# Mutating a minibinder against an asymmetrical bis(5'-nucleosyl)-tetraphosphatase

The target was the asymmetrical bis(5'-nucleosyl)-tetraphosphatase from Planctomycetia, an enzyme of a family that cleaves dinucleoside tetraphosphates. Its site spanned a glutamate-rich helix, neighboring strands and several loops.

Target sequence: MKLKEIRACGVLVMRDEPELSFLLMKHAHRWDLPKGHLDEGETDEECALRELREETGIKAKEIQLIDGFRWITQYEVNSKRFRERCHKTVVIYLAKLLKPVKIKTTEHPDYEWVKWNPPHHIQHQTIDQLLTAVEEFLGQEKK

Starting minibinder, 78 residues: NEEEIEKELKKVEKYAKKLKGLKPKARARRFRKLLSYYPDVFEVDQITNKVYTRESIKNFVAKLLKELDLNFEIIVVQ

Folding the sequences together gives this model.
């Protein structure tokens, strides 16, 4: 049985004001990033920016993607109802907010600008892993 | 229980209304993701326009699809 391949792309948006923080989307008791699956013909970057706009209202001109950061994780996802297994690849870009924005949610009931205060223990899969990678990346740039 | 399910369906309906202003392709994407947050009621294919649910919920989904002008296949499962 071949695993179905699915790919999702998203953005971790950071802002400096009023304090260094990053954007998470919230539903019930879970945190999530603005992300979603590629349309036919999209690049990973185009997908990530489209999902950001659709889920949060943040437009590409309101952020700057940070060169040199592209985080990838892979895992299997199962449908217990249909006993189908999928191999999921998630690609996350890092972005800096260039100007104040008002978040306009769609399918998520809420969002939060979470203070940057590593180490973070928010949600093991996959937010904490991503934030650790961001911390390491930012530490290398200062060296 | 039925009371909890009814409460979840009211939430789904509330958030589905927010999707009306989106272009059709975006509406479908956001609708799939919305339903994915209610796994006790729905299962949705992550890429296609298919939603799996129980017989008692079929008409609720059909109503939402009509209101959102979306063309999804509703598949009734055990």

Every structure here was computed, and each effect on binding was judged from a model's assessment of the predicted interface, without any measurement.

At the start, the binder's first helix lay against target Thr106 and Pro109. Its second helix presented lysines and arginines to the target's acidic residues, and its loops reached toward target Ile6, His37 and Phe82. Each variant was made from, and compared with, the best design so far, called the reference.

## Lys18Ser, Arg30Asn, Tyr37Thr and Pro39Glu

Together, Lys18Ser, Arg30Asn, Tyr37Thr and Pro39Glu were strongly disfavored by the calculation. Binder Arg30 had formed salt bridges with target Glu51, Glu54, Glu55 and Glu107, while Tyr37 had hydrogen-bonded to target Asp32 and His108. The shorter replacements probably could not reach these partners, but the variant had no reliable placement to inspect.

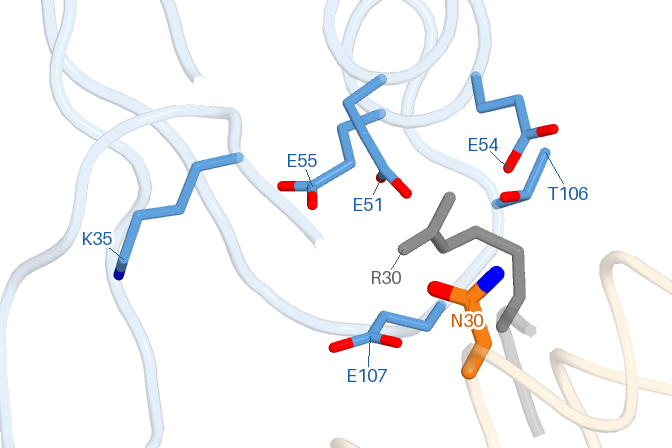
Arg30Asn, with the old side chain gray, the new one orange, and target residues including Glu51, Glu54, Glu55 and Glu107 blue. These views use one predicted model apiece and draw its polar contacts as dashes; the description keeps to bonds found in a majority of the models.

## Ala26Phe, Arg29Lys, Glu43Asp and Tyr52Gly

Combining Ala26Phe, Arg29Lys, Glu43Asp and Tyr52Gly was predicted to impair binding severely, and the model could not dock the variant with confidence. Phenylalanine may have crowded target Glu54, where the small alanine had rested, and glycine removed a ring that had lain against target Phe82. Neither explanation was tested separately.

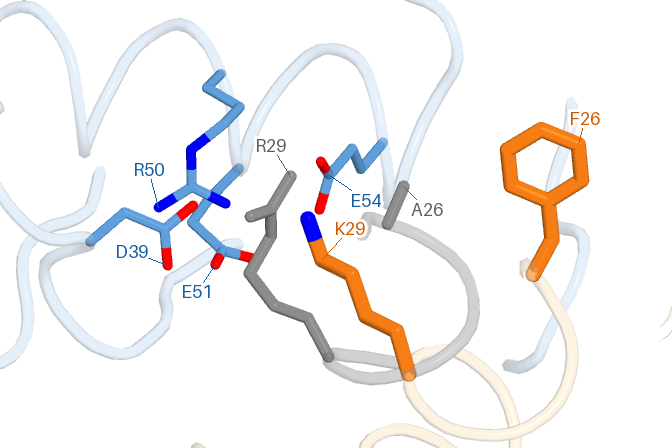
Arg29Lys and Ala26Phe beside target Asp39, Arg50, Glu51 and Glu54.

## Arg29Lys, Tyr37Lys and Asp69Glu

With Arg29Lys, Tyr37Lys and Asp69Glu, the modelled interface deteriorated sharply, leaving the binder's position uncertain. Binder Arg29 had bridged target Asp39 and Glu54, and Tyr37 had nestled against target His27 and His108. Lysine offered neither arginine's broad charged head nor tyrosine's ring, so these were likelier causes than the loop mutation at Asp69, which had no stable partner.

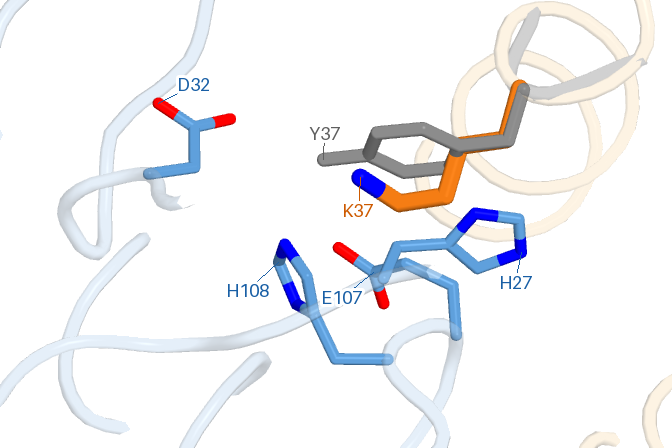
Tyr37Lys laid onto the reference pose, near target His27, Asp32, Glu107 and His108.

## Tyr15Leu, Glu43Trp and Gln46Glu

Together, Tyr15Leu, Glu43Trp and Gln46Glu were predicted to improve binding. In the first helix, Leu15 kept the contact with target Pro109. In the binder's loop, Trp43 gave up a hydrogen bond to target Ser79 and lay against Phe82 and Glu84, while Glu46 left target His37 to touch Ile6 and pair with Lys88. Either the larger aromatic surface or the salt bridge could have helped. This variant became the reference.

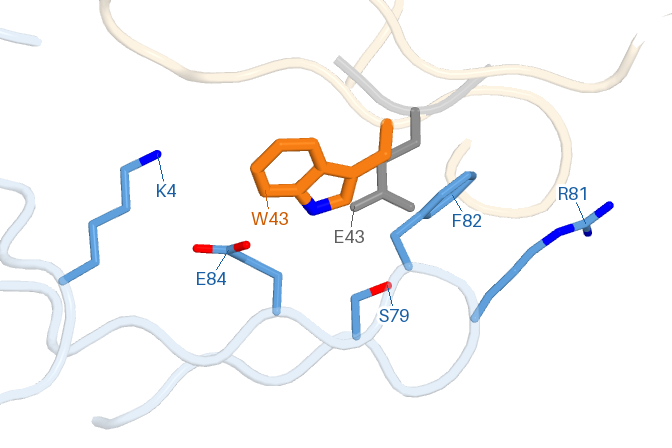
Glu43Trp among target Ser79, Arg81, Phe82 and Glu84.

## Ala26Val

On its own, Ala26Val was disfavored by the calculation. Alanine in the second helix had sat against target Glu54, whereas valine only grazed it. Binder Arg29 gained a salt bridge to target Glu51, but the first helix lost contacts with target Thr105, Thr106 and Pro109. In this background, the branched side chain may have altered how the helices settled.

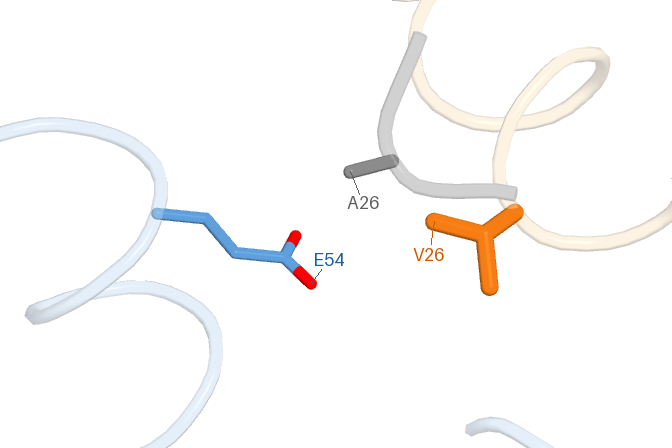
Ala26Val next to target Glu54.

## Arg29Phe

The single mutation Arg29Phe was predicted to impair binding greatly, and no dependable complex emerged. An uncharged ring could not replace the arginine's salt bridges to target Asp39 and Glu54. Those attractions apparently outweighed any repulsion from nearby target Arg50.

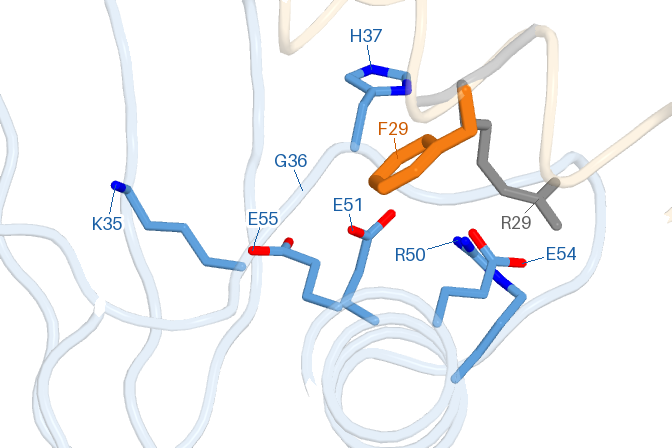
Arg29Phe superimposed on the reference pose, with target His37, Arg50, Glu51 and Glu54.

## Trp43Thr

Trp43Thr left predicted binding essentially unchanged, and the reference kept its tryptophan. Threonine lost target Glu84 but still touched Phe82 and added a hydrogen bond to Arg81, while binder Glu46 gained one to target His37. Polar contacts seemed able to compensate here for a much smaller side chain.

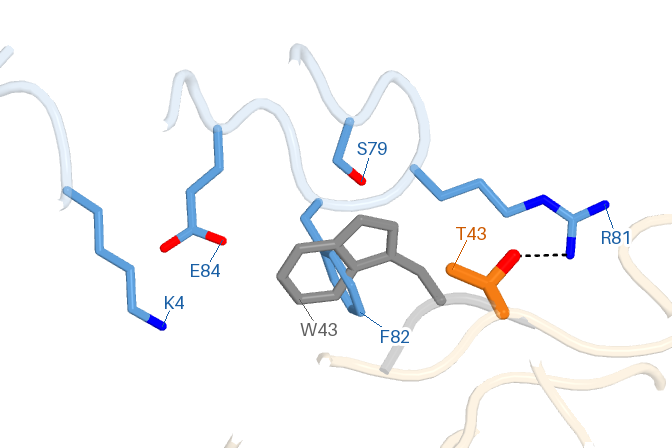
Trp43Thr with target Ser79, Arg81, Phe82 and Glu84.

## Lys18Arg, Tyr37Ile, Asp40Phe and Asp45Phe

The calculation strongly disfavored Lys18Arg, Tyr37Ile, Asp40Phe and Asp45Phe as a set, and the binder shifted. Its Ile37 still touched target His27 but had no hydroxyl for Asp32 and His108. Binder Phe45 traded a salt bridge with target Lys4 for packing against Arg83, and Phe40 found no lasting partner. The lost polar pairings plausibly outweighed a new bond from binder Arg18 to the backbone of target His108.

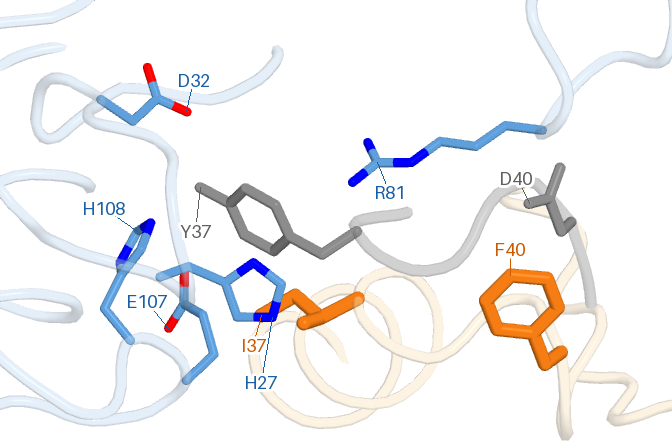
Tyr37Ile and Asp40Phe with target His27, Asp32, Arg81 and His108.

## Leu19Ser, Tyr38Gln, Trp43Lys and Val77Trp

The modelled interface deteriorated greatly with Leu19Ser, Tyr38Gln, Trp43Lys and Val77Trp. The binder moved, its position 19 letting go of target Thr106 and its position 38 of target His27. Binder Lys43 paired with target Glu84, and Trp77 lay against target Arg81 and Phe82, but these gains at one end of the site apparently could not offset the losses elsewhere.

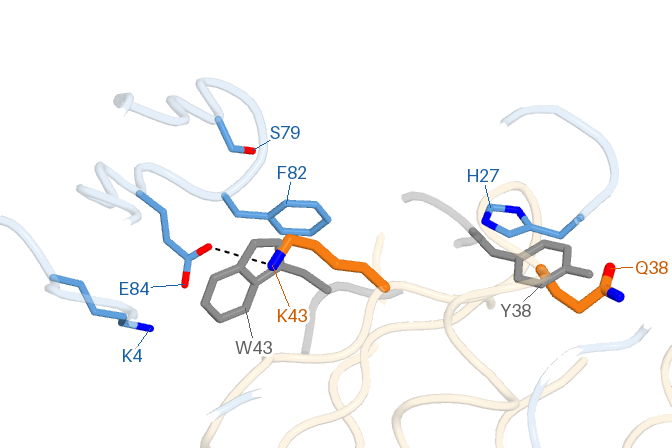
Trp43Lys and Tyr38Gln with target His27, Ser79, Phe82 and Glu84.

## Arg30Lys, Tyr38Leu and Glu46Lys

Arg30Lys, Tyr38Leu and Glu46Lys were jointly predicted to impair binding severely. With no trustworthy placement, the cause remained open. The mutations changed the group facing the target's glutamate cluster, removed the tyrosine that had bonded to target His27, and reversed a charge that had paired with target Lys88.

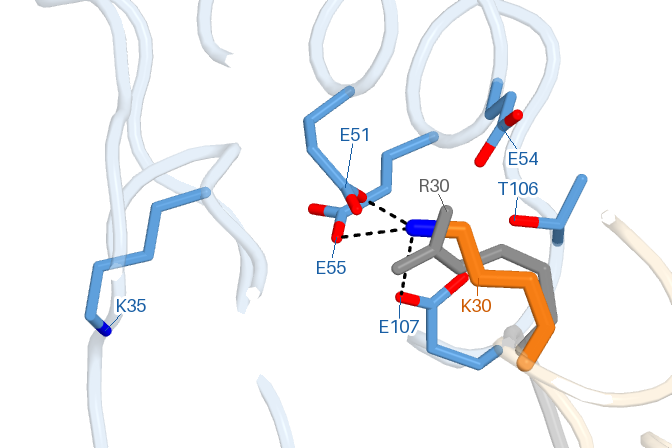
Arg30Lys facing target Lys35, Glu51, Glu54, Glu55 and Glu107.

## Ile47Gln

Ile47Gln was favored by the calculation and carried forward. This loop isoleucine had rested on target His37, whereas glutamine merely brushed target Glu5. Elsewhere, binder Trp43 gained packing against target Val77 and Asn78, and Tyr37 against target Asp32, although Glu46 lost its bridge to target Lys88. The benefit therefore seemed indirect, perhaps from letting the loop settle differently.

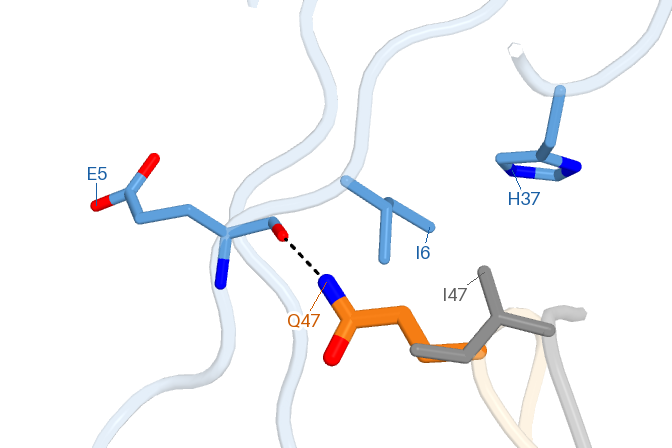
Ile47Gln near target Glu5, Ile6 and His37.

## Tyr37Gln, Asp40Trp and Gln47Asp

The variant carrying Tyr37Gln, Asp40Trp and Gln47Asp was heavily disfavored by the calculation. In a shifted complex, binder Gln37 hydrogen-bonded to target His27 and the Glu107 backbone instead of Asp32 and His108. Target Arg81 lost its backbone hydrogen bond with binder position 40 but paired with Asp47. A flexible amide seemed a poor substitute for tyrosine, though the accompanying mutations clouded that inference.

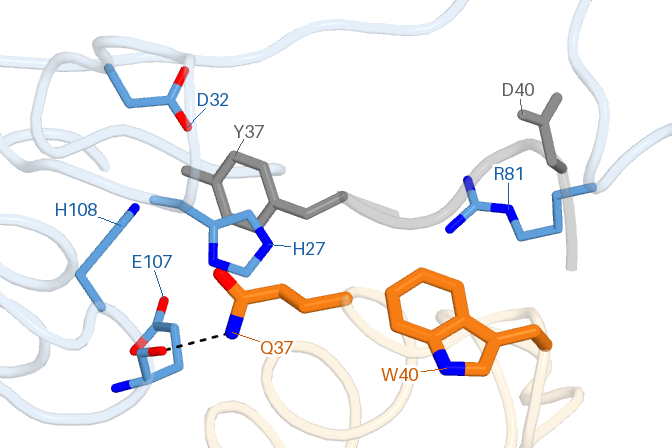
Tyr37Gln and Asp40Trp with target His27, Asp32, Arg81, Glu107 and His108.

## Leu34Ile, Glu46Asp, Gln47Arg and Tyr52Ala

With Leu34Ile, Glu46Asp, Gln47Arg and Tyr52Ala, the modelled interface deteriorated markedly. Local contacts explained little: binder Asp46 retained target Ile6 and His37, Ala52 still touched target Phe82, and Arg47 only skimmed target Lys4. Binder Ile34 now leaned on target Glu107, while the first helix lost contacts with target Thr105, Thr106 and Pro109, which may have been the greater cost.

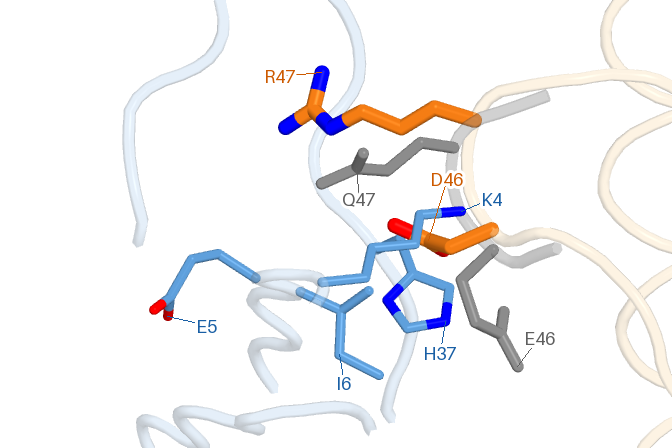
Glu46Asp and Gln47Arg beside target Lys4, Glu5, Ile6 and His37.

## Lys11Glu, Ala26Val, Val51Ile and Arg54Asp

With Lys11Glu, Ala26Val, Val51Ile and Arg54Asp, the modelled interface improved, and all four entered the reference. In a binder loop, Arg54 had stood close to the like charge of target Arg81, and aspartate turned that encounter into a salt bridge. Binder Lys18 also gained hydrogen bonds to the backbone of target Thr106 and His108.

Binder Glu11 and Ile51 made no persistent contact, and Val26 rested against target Glu54 as alanine had. Since Ala26Val alone had earlier been disfavored, the charge reversal was the most plausible contributor, but no variant isolated it.

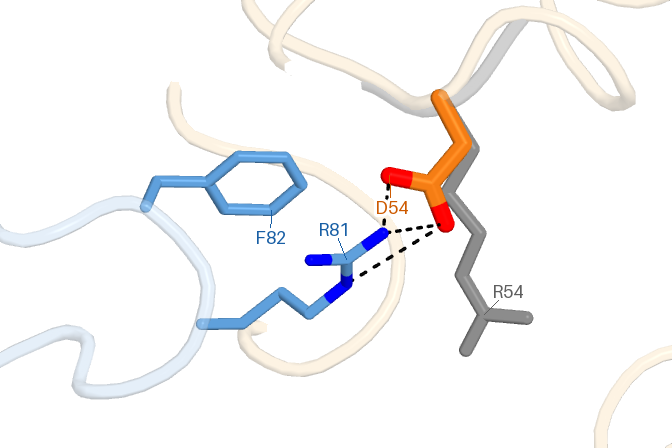
Arg54Asp beside target Arg81 and Phe82.

## Val26Ala, Trp43Glu, Glu46Gln and Gln47Ile

Val26Ala, Trp43Glu, Glu46Gln and Gln47Ile, all returns to starting residues, were predicted to impair binding greatly. Binder Trp43 had spread across target Val77, Asn78, Ser79, Phe82, Glu84 and Cys86. Glutamate bonded to target Ser79 and touched Arg81 and Phe82, leaving much of that patch uncovered. This may have contributed, as may the loss of binder Lys18's bonds to the target backbone.

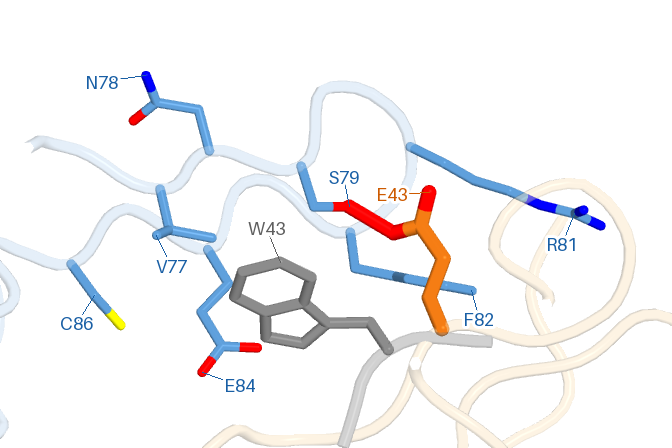
Trp43Glu with target Val77, Asn78, Ser79, Arg81, Phe82, Glu84 and Cys86.

## Arg30Lys

By itself, Arg30Lys was strongly disfavored by the calculation. Lysine preserved the salt bridges to target Glu51, Glu54 and Glu55 but not the one to Glu107. Binder Lys33 picked up target Glu107 and released Asp32, and binder Lys18 lost its bonds to the target backbone. Charge alone thus seemed insufficient, probably because arginine's wider guanidinium group could engage the target's helix and loop at once.

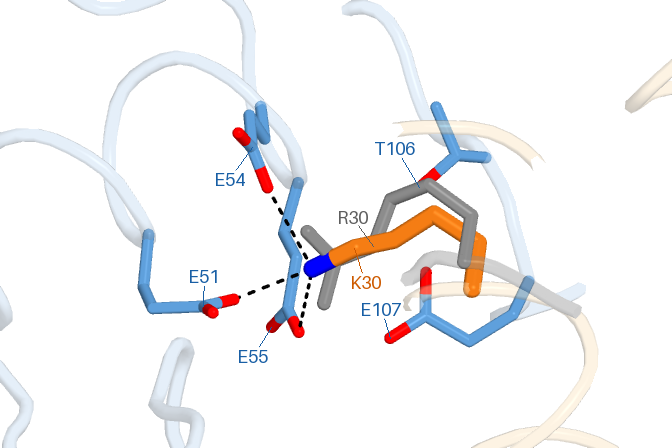
Arg30Lys among target Glu51, Glu54, Glu55, Thr106 and Glu107.

## Arg30Leu, Lys33His and Glu46Arg

The combination of Arg30Leu, Lys33His and Glu46Arg was predicted to impair binding severely and yielded no convincing arrangement. Leucine could not pair with the target's glutamates, and a shorter, mostly neutral histidine was unlikely to keep lysine's bridges to target Asp32 and Glu55. Binder Arg46 may also have disturbed the contact with target His37.

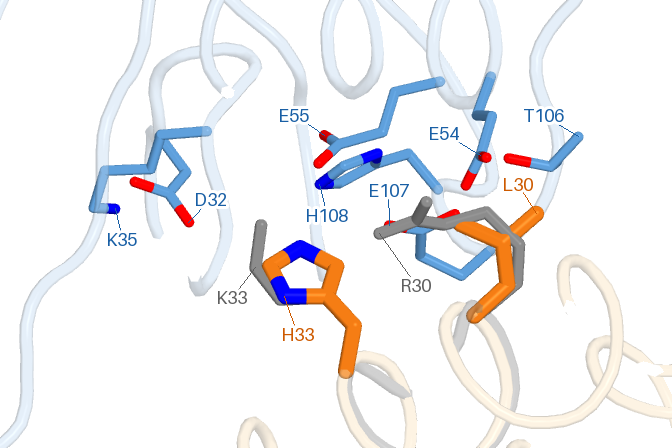
Arg30Leu and Lys33His laid onto the reference pose, near target Asp32, Lys35, Glu54, Glu55 and Glu107.

## Leu15Arg, Val41Leu and Trp43Glu

The calculation heavily disfavored Leu15Arg, Val41Leu and Trp43Glu, and could not place the variant reliably. Binder Val41 had scarcely reached target Phe82, so suspicion fell on the other mutations, which put charges where leucine had met target Pro109 and tryptophan had covered the patch around Phe82.

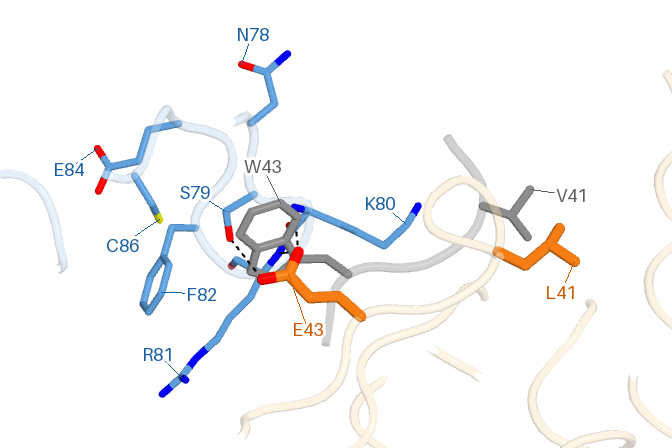
Trp43Glu and Val41Leu near target Ser79, Arg81, Phe82 and Glu84.

## What the predictions favored

The best design overall was the reference carrying Lys11Glu, Tyr15Leu, Ala26Val, Glu43Trp, Gln46Glu, Ile47Gln, Val51Ile and Arg54Asp. It was predicted to bind far better than the start, with a confidently modelled interface.

Final sequence: NEEEIEKELKEVEKLAKKLKGLKPKVRARRFRKLLSYYPDVFWVDEQTNKIYTDESIKNFVAKLLKELDLNFEIIVVQ

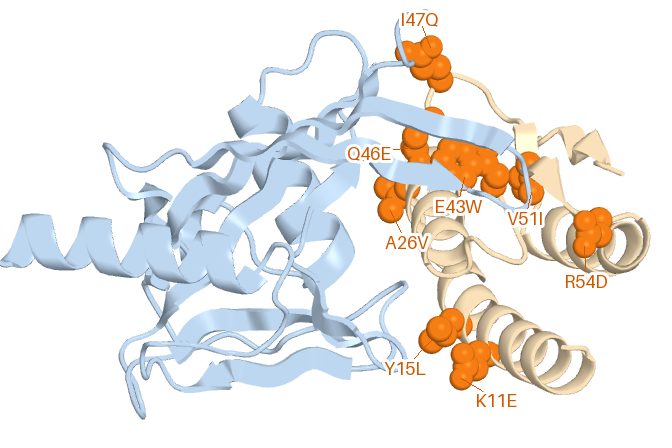
The whole final complex, with the target pale blue, the binder pale orange and side chains that differ from the start as orange spheres.

The predictions favored a positively charged helix against this target's acidic residues. Binder Arg29 and Arg30 had the clearest support, since single mutations to phenylalanine and lysine, respectively, were very costly. Beside them, binder Lys33 paired with target Asp32 and Glu55, and Tyr37 and Tyr38 offered rings and hydrogen bonds around target His27, although these were only ever mutated in combinations.

On one flank, favored designs set binder Leu15, Lys18 and Leu19 against the target loop from Thr105 to Pro109. On the other, the best design had tryptophan at binder position 43 against target Phe82, where threonine had done about as well in an earlier background. It also had glutamate at 46 by target His37, glutamine rather than isoleucine at 47, and aspartate at 54 opposite target Arg81.

The calculations argued against removing the helix's positive charges, treating lysine as equivalent to arginine, replacing the paired tyrosines, or loosening the first helix from the target loop.